# Mutating an antibody Fv against a Bacteroidota phage protein

The target, a phage protein from Bacteroidota: MNIKLCYLYRDGANYKRYGKVVFENTSLLPLHKIGTAIIASLIEGEWFYAKKWNLPDLHFDKWDNEIDHDYHEYSGIEETEEQPTQGDISDFLKQISNEH

The starting Fv, numbered sequentially along each chain: VH: QVQLVQSGAEVKKPGSSVKVSCKASGGTLENSLISWVRQAPGQGLEWMGWIIPDLGFTNYAQKFQGRVIITADESSNTAYMELNSLKSEDTAVYYCAKHPIRPKAYKKSSSMFGNVIWGQGTMVTVSS VL: DIVLTQTPLSLPVSLGDQASISCRSSQSFLPNYPPPHVHWYLQKPGQSPKLLIYKTSNRASGVPDRFSGSGSGTDFTLKISRVEAEDLGVYFCSQSGPNGRETFGAGTKLELK

In silico complex, binder last:
């Protein structure tokens, strides 16, 4: 089963844009270990920079300096049969744990 | 109640290494982030790095990169911090801290900061 | 790197006084985003730090309600409504950055006059 990661962008006016990506899980990591590793790598257990995680940017088309910012929010993961849009989850987890 | 029990005080010479242990008692290191923080005498707290014991991933402060090695042994419920090439300025109390991560593999996290547990500290003295 | 500046560094009090400790965060330049949270610890002499307040205003389990936290932007405050002898020690604020990196303030020593 592949791993679907769901996330969102919320601007300062509370408008939201949702996204998802799909990873392979060739090492067959348990879902709870994947979730633990992602949460450990978040800012305050909630936020991340999509560019640093190499995830698609969900900002709205027109940047507005009064309400926009660089943070995205993690929503969750689930197992899926959808086709991968990214690489393998284990490489992703290693990358995000080493960021900075 | 979960407790973190650290190894005893050590006296080391410059250029040597120290390895401090941190054992979870009454609980587990799984589903947590284990951080290491030191405090030089009369000074504040300085973050050194962390480990996610579940997968063995680590992150080190730039100041300690190349000198610190943080590991965990799930079978013994123990985390370790090894600091190499010791200098006199490494004299400090070394703490481990456990940040529980409640399983929300498919949902965003609950706060992992509300239940942090600290070990009792390990004094490491580096002198000639 | 985030820098946390605590004031005052030393706070002499009498038992029963109110006490107020400030923590100012250096902030990334991200406009309009809520500032990061801070956490507050008390370290009594010879002991490890103990969590008092997490995510700005939430009391940790077992922490008396005389402790309260508040703040927004770059400015955060810990208040003690009536200082007791067991409250003496050094208070640290902390802030988590990306990837769980933690920054600590220099500390505020709460001590008897």
């Amino acid at each position: 089963m592949n791993i679907k990661l769901c996330y969102l962008y919320r601007d300062g006016a509370n408008y939201k844009r949702y996204g998802k990506v799909v990873f392979e899980n060739t090492s067959l990591l348990p879902l709870h270990k994947i979730g633990t590793a992602i949460i450990a790598s978040l800012i305050e257990g909630e936020w991340f920079y999509a560019k640093k995680w190499n995830l698609p940017d969900l900002h709205f088309d027109k940047w507005d300096n009064e309400i926009d910012h660089d943070y995205h929010e993690y929503s969750g993961i689930e197992e899926t049969e959808e086709q991968p849009t990214q690489g393998d989850i284990s490489d992703f987890l290693k990358q995000i744990s080493n960021e900075h | 109640q979960v407790q973190l029990v650290q190894s005893g005080a050590e006296v080391k010479k410059p250029g040597s290494s120290v390895k401090v242990s941190c054992k979870a008692s009454g609980g587990t290191l799984e589903n947590s982030l284990i951080s290491w923080v030191r405090q030089a005498p009369g000074q504040g707290l300085e973050w050194m790095g962390w480990i996610i014991p579940d997968l063995g991933f680590t992150n080190y402060a730039q100041k300690f990169q190349g000198r610190v090695i943080i590991t965990a042994d799930e079978s013994s419920n123990t985390a370790y911090m090894e600091l190499n090439s010791l200098k006199s300025e490494d004299t400090a109390v070394y703490y481990c801290a456990k940040h529980p991560i409640r399983p929300k593999a498919y949902k965003k996290s609950s706060s992992m900061f509300g239940n942090v547990i600290w070990g009792q500290g390990t004094m490491v003295t580096v002198s000639s | 790197d985030i820098v946390l500046t605590q004031t005052p560094l030393s706070l002499p009090v009498s038992l029963g006084d109110q006490a107020s400790i400030s923590c100012r965060s250096s902030q990334s330049f991200l406009p309009n985003y809520p500032p990061p949270h801070v956490h507050w610890y008390l370290q009594k002499p010879g002991q490890s730090p103990k969590l008092l307040i997490y995510k700005t205003s939430n009391r940790a389990s077992g922490v008396p309600d005389r402790f309260s936290g508040s703040g927004s932007g770059t400015d955060f405050t810990l208040k003690i409504s009536r200082v007791e002898a067991e409250d003496l020690g050094v208070y640290f604020c902390s802030q988590s950055g990306p990837n769980g990196r933690e920054t600590f303030g220099a500390g505020t020593k709460l001590e008897l006059k």

Every structure and outcome here came from prediction, not experiment.

## Heavy Leu33→Phe and Thr58→Ile, light Asn32→Val

Phenylalanine in place of heavy Leu33, isoleucine in place of heavy Thr58 and valine in place of light Asn32 were strongly disfavored by the calculation. No reliable complex emerged. Only Leu33, in CDR-H1, had made substantial contact, against Ala40 on a target helix, where a ring may have been too bulky.

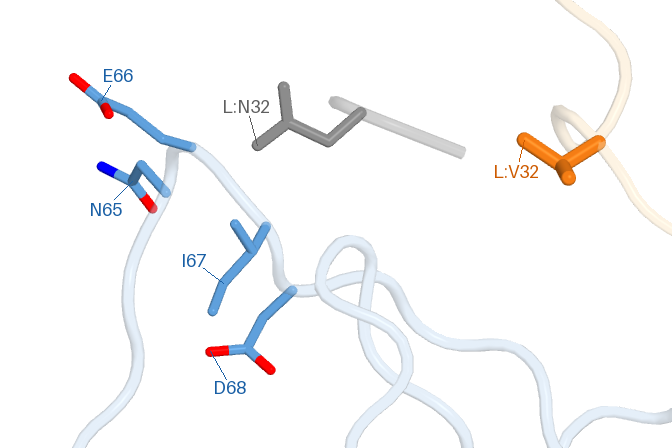
Valine in place of light Asn32, overlaid on the earlier pose near target Asn65 to Asp68, with the old side chain gray, the new orange and the target blue. Throughout, dashed lines are the polar contacts of just the one model drawn; the discussion ignores those that don't recur across predictions.

## Heavy Tyr106→Ala, light Asn32→Lys

Alanine in place of heavy Tyr106 and lysine in place of light Asn32 were predicted to destabilize the complex greatly, leaving its arrangement uncertain. Tyr106, in CDR-H3, had only grazed target Ser75 to Ile77, and Asn32 had no steady partner, so the contacts offered little explanation.

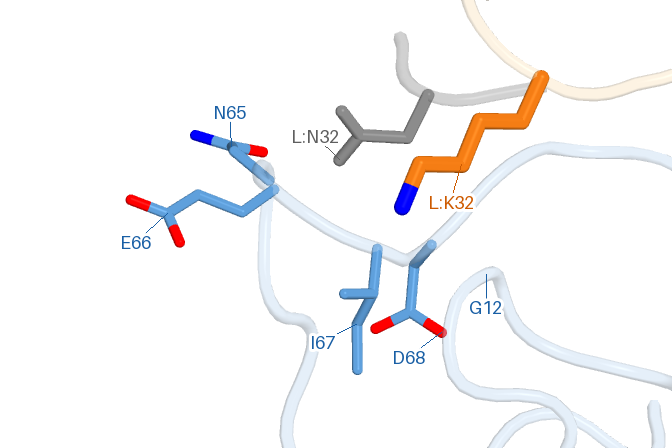
Lysine in place of light Asn32, near target Gly12 and Asn65 to Asp68.

## Heavy Asn31→Thr and Phe57→Trp

The calculation strongly disfavored threonine in place of heavy Asn31 with tryptophan in place of heavy Phe57, and found no dependable binding geometry. Asn31 had hydrogen-bonded to target Thr36, while Phe57, in CDR-H2, had rested on target Leu93, Lys94 and Ser97. Shortening the first or enlarging the second could have spoiled the fit.

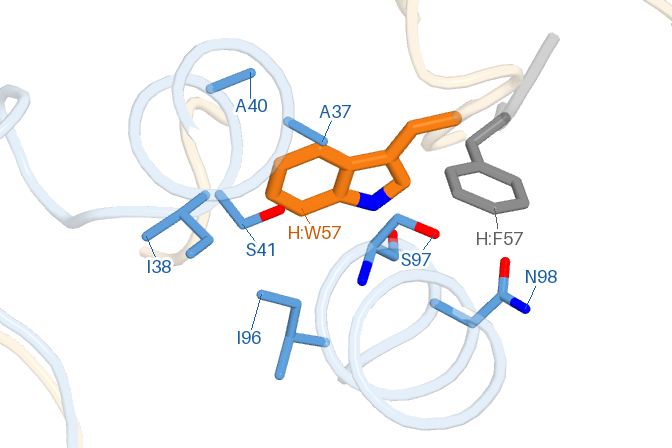
Tryptophan in place of heavy Phe57, overlaid on the earlier pose near target Ala37, Ala40 and Ser97.

## Heavy Phe57→Leu, light Tyr33→Val

Leucine in place of heavy Phe57 and valine in place of light Tyr33 were heavily disfavored, with no credible docking. The CDR-L1 tyrosine had hydrogen-bonded to target Trp47 and lain against Trp47, His69 and Tyr71. Valine offered neither a hydroxyl nor a ring to this aromatic patch.

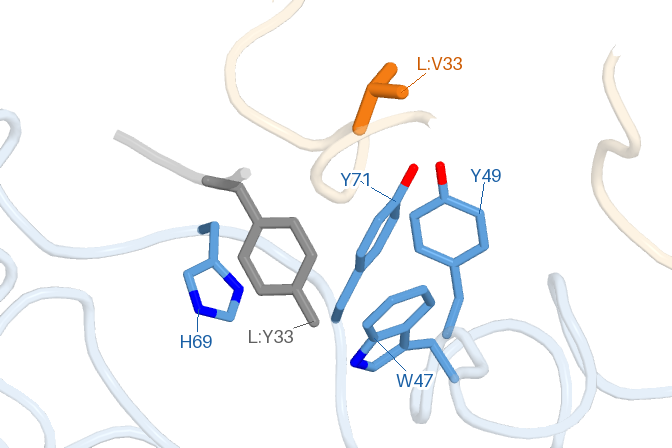
Valine in place of light Tyr33, overlaid on the earlier pose beside target Trp47, His69 and Tyr71.

## Heavy Ile52→Val, Phe57→Leu and Tyr106→Ile

Valine in place of heavy Ile52, leucine in place of heavy Phe57 and isoleucine in place of heavy Tyr106 were predicted to stabilize the complex. This variant became the current lead.

Leu57 kept target Leu93 and Lys94 but lost Ser97, Val52 loosened contact with target Ala37 and Ala40, and Ile106 remained peripheral. Light Ser96 gained packing against target Glu44. These shifts did not clearly explain the gain, but leucine's acceptance suggested that losing light Tyr33 had hurt the previous variant.

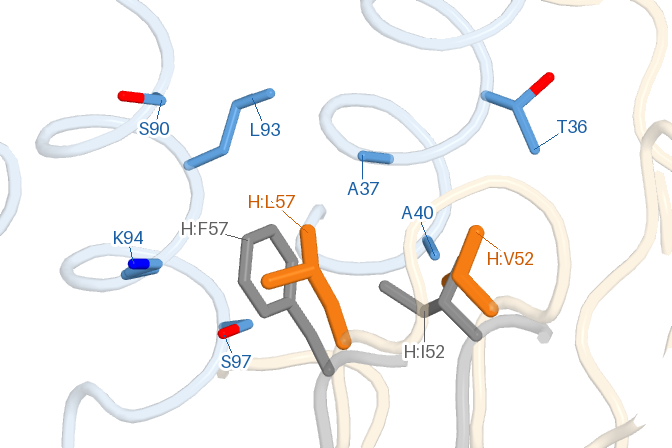
Leucine in place of heavy Phe57 and valine in place of heavy Ile52, near target Ala37, Ala40, Leu93 and Lys94.

## Heavy Lys108→Ser and Ser109→Gly

The calculation favored serine in place of heavy Lys108 with glycine in place of heavy Ser109, and both were carried forward. CDR-H3 gave up Lys108's salt bridges to target Glu46 and Glu73, and Ser109's packing on target Ile39. Meanwhile, light His37 gained contact with target Trp47, and light Tyr33 with target Asp11 and Gly12. A trimmer loop may have let the light chain settle differently.

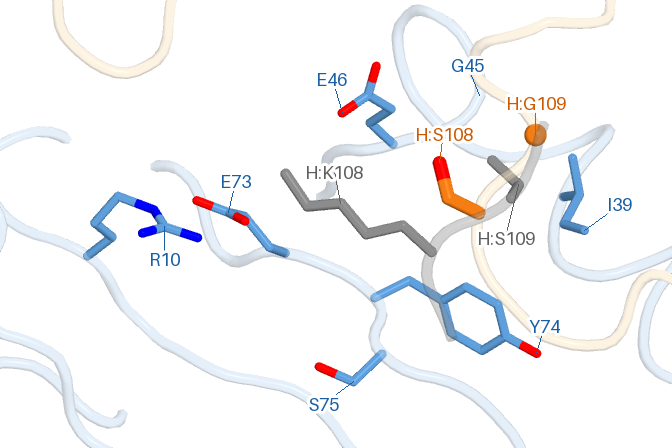
Serine in place of heavy Lys108 and glycine in place of heavy Ser109, near target Ile39, Glu46 and Glu73.

## Heavy Leu29→Phe, light His37→Arg

A large destabilization was predicted for phenylalanine in place of heavy Leu29 with arginine in place of light His37. The model could not place the Fv reliably. Long, charged arginine may have fitted poorly where histidine met target Trp47, though changing Leu29, which lacked steady target contact, could have disturbed CDR-H1.

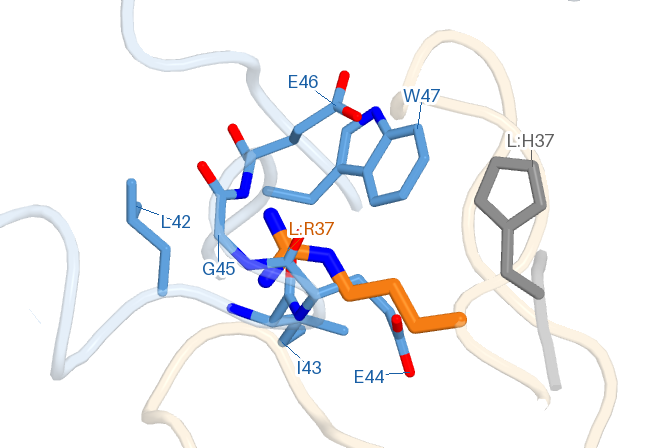
Arginine in place of light His37, overlaid on the earlier pose near target Glu44, Glu46 and Trp47.

## Heavy Leu33→Ile and Lys104→Glu

Isoleucine in place of heavy Leu33 and glutamate in place of heavy Lys104 were favored by the calculation and joined the current lead. Ile33 reached target Ile39 as well as Ala40, suggesting that its branching suited the helix. Heavy Asn31 and the heavy Ile101 backbone also engaged target His32. Neither residue at heavy 104 made steady contact, though the charge reversal may have contributed.

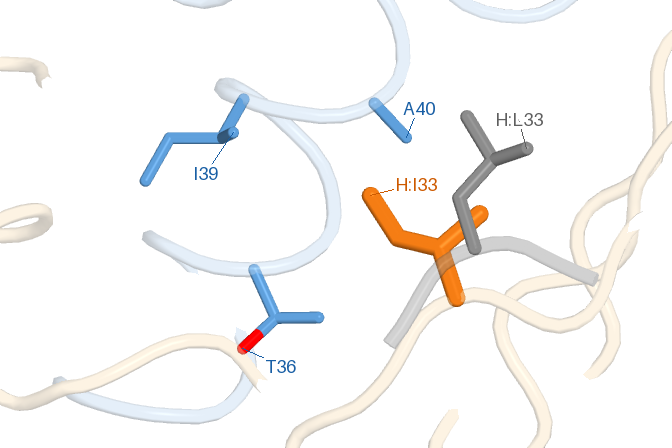
Isoleucine in place of heavy Leu33, beside target Thr36, Ile39 and Ala40.

## Heavy Asn31→Tyr and Val52→Asp

Tyrosine in place of heavy Asn31 and aspartate in place of heavy Val52 were predicted to destabilize the complex severely. No trustworthy structure resulted. Asn31 had lain against target His32, and Val52 against target Ala37, whose methyl group could not compensate for burying a charge.

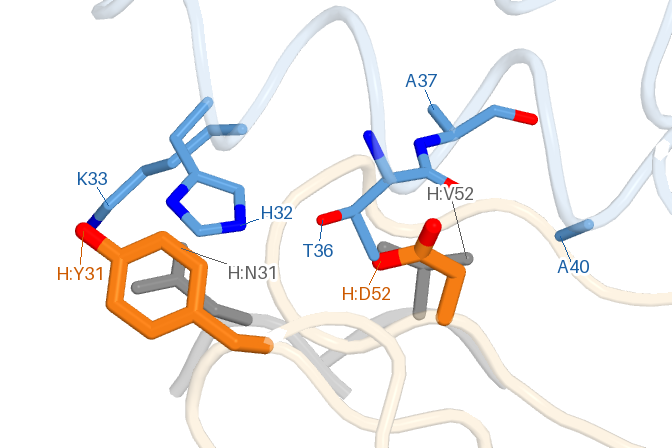
Tyrosine in place of heavy Asn31 and aspartate in place of heavy Val52, overlaid on the earlier pose near target His32 and Ala37.

## Heavy Val52→Glu and Ser110→Thr

With glutamate in place of heavy Val52 and threonine in place of heavy Ser110, the variant was strongly disfavored and its docking unresolved. Ser110 had shared a backbone hydrogen bond with target Gly45, which threonine could in principle keep. The acid facing target Ala37 was the likelier cause, although neither acid was tested alone.

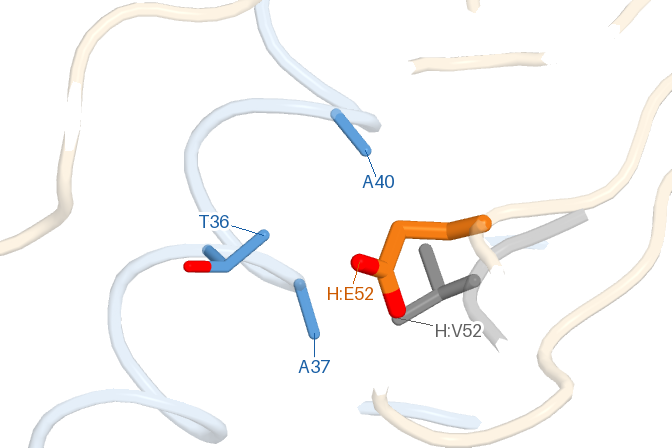
Glutamate in place of heavy Val52, near target Thr36, Ala37 and Ala40.

## Heavy Pro103→Ala and Gly109→Glu

The calculation disfavored alanine in place of heavy Pro103 with glutamate in place of heavy Gly109. Ala103 still met target His32 and added Gly35, but Glu109 found no partner. Heavy Asn31 and Ile101 lost their His32 contacts, and heavy Lys107 approached the like-charged target Arg10. Replacing proline and glycine may have reshaped CDR-H3.

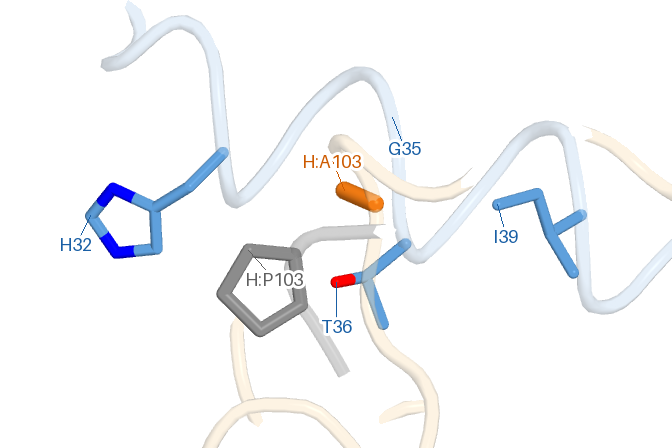
Alanine in place of heavy Pro103, with the old binder overlaid on the new pose near target His32 and Gly35.

## Heavy Ser108→Thr, light Ser96→Arg

Stabilization was predicted for threonine in place of heavy Ser108 with arginine in place of light Ser96, making this variant the current lead. Thr108 only brushed the target. Arg96, in CDR-L3, kept serine's contacts with target Glu44 and added a hydrogen bond between their backbones, with no salt bridge evident. Heavy Trp50 gained a hydrogen bond to the target Ala40 backbone.

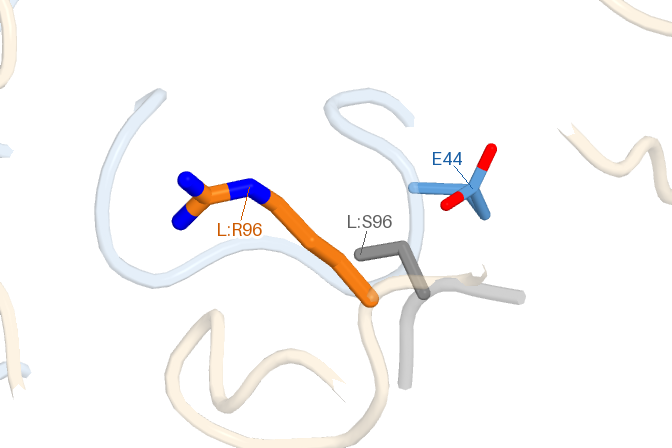
Arginine in place of light Ser96, beside target Glu44.

## Heavy Ile101→Thr, light Gly97→Phe

Threonine in place of heavy Ile101 and phenylalanine in place of light Gly97 were sharply disfavored. Thr101 hydrogen-bonded to target Thr36 but lost isoleucine's packing on Thr36 and Ile39 and its backbone bond to His32. Phe97 gained target Ile43 and Tyr71, while heavy Ile106 lost target His32 and Gly35. The new contacts apparently could not replace a close fit along the helix.

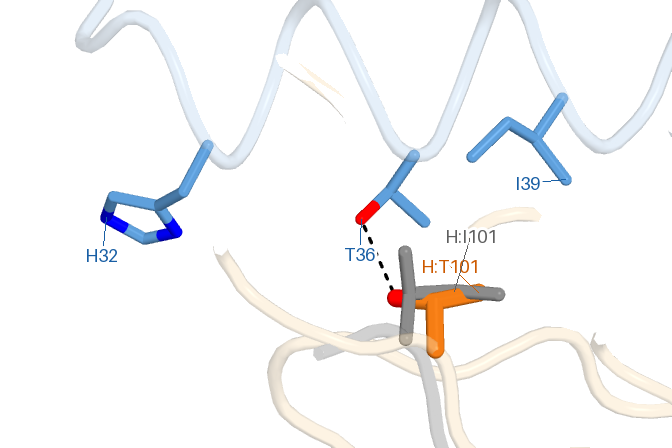
Threonine in place of heavy Ile101, beside target His32, Thr36 and Ile39.

## Heavy Phe113→Trp, light Gly97→Ser

Tryptophan in place of heavy Phe113 and serine in place of light Gly97 were predicted to destabilize the complex considerably. The larger CDR-H3 ring scarcely reached target Glu44, against which phenylalanine had packed, and heavy Ile33 lost target Ile39. Ser97 made little contact. Both variants replacing Gly97 fared poorly, so CDR-L3 may have needed its flexibility.

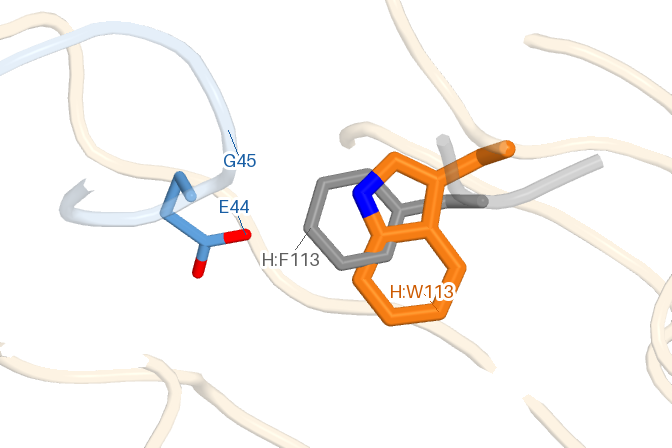
Tryptophan in place of heavy Phe113, near target Glu44 and Gly45.

## Heavy Ser110→Arg, light Pro35→His

Arginine in place of heavy Ser110 and histidine in place of light Pro35 left predicted stability essentially unchanged, and neither was kept. The old residues had only skimmed target Gly45 and Trp47, respectively, and the new ones made no lasting contact, consistent with tolerant, peripheral positions.

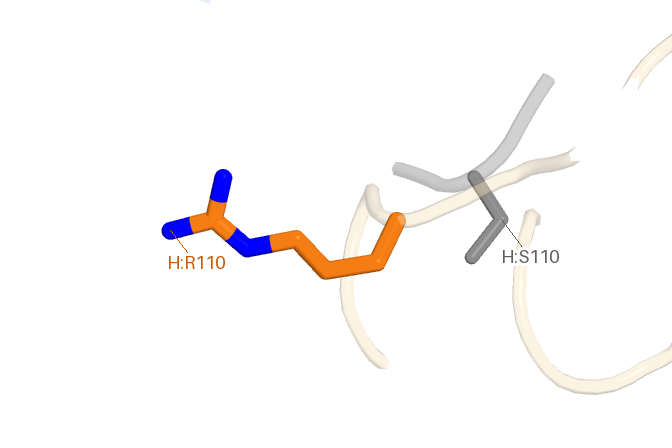
Arginine in place of heavy Ser110, with no target residue close enough to show.

## What the target asks of a binder

The best design combined heavy Ile33, Val52, Leu57, Glu104, Ile106, Thr108 and Gly109 with light Arg96. The calculation strongly favored it over the start and modelled its interface confidently.

Its sequence: VH: QVQLVQSGAEVKKPGSSVKVSCKASGGTLENSIISWVRQAPGQGLEWMGWIVPDLGLTNYAQKFQGRVIITADESSNTAYMELNSLKSEDTAVYYCAKHPIRPEAIKTGSSMFGNVIWGQGTMVTVSS VL: DIVLTQTPLSLPVSLGDQASISCRSSQSFLPNYPPPHVHWYLQKPGQSPKLLIYKTSNRASGVPDRFSGSGSGTDFTLKISRVEAEDLGVYFCSQRGPNGRETFGAGTKLELK

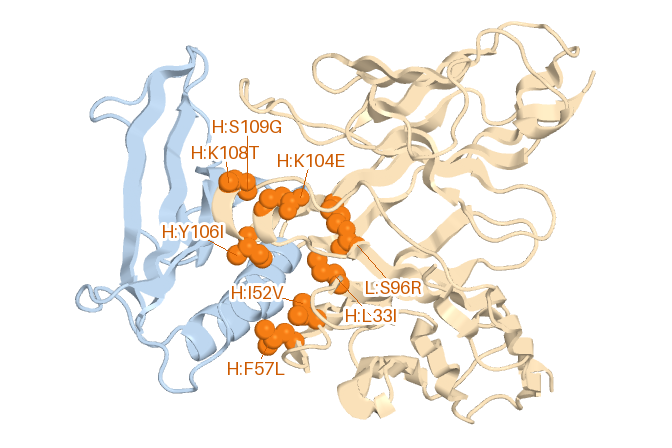
The final complex, with the target pale blue, the binder pale orange and mutated side chains as orange spheres.

The predictions favored aliphatic side chains along the target's helices: heavy Ile33, Val52, Ile101 and Ile106 over the stretch from His32 to Ala40, and heavy Leu57 against Leu93 and Lys94. Target Glu44 formed a second focus, packed against heavy Phe113 and hydrogen-bonded to light His37, His39 and the Arg96 backbone. Light Lys55 paired with target Glu46, and light Asn99 made backbone hydrogen bonds, whereas heavy Lys108's salt bridges were dispensable.

The predictions argued against acids at heavy 52, larger rings at heavy 33, 57 and 113, a polar residue at heavy 101, and replacing heavy Asn31 or light Tyr33, His37 or Gly97. Because no mutation was tested alone, each preference remained an inference from combinations.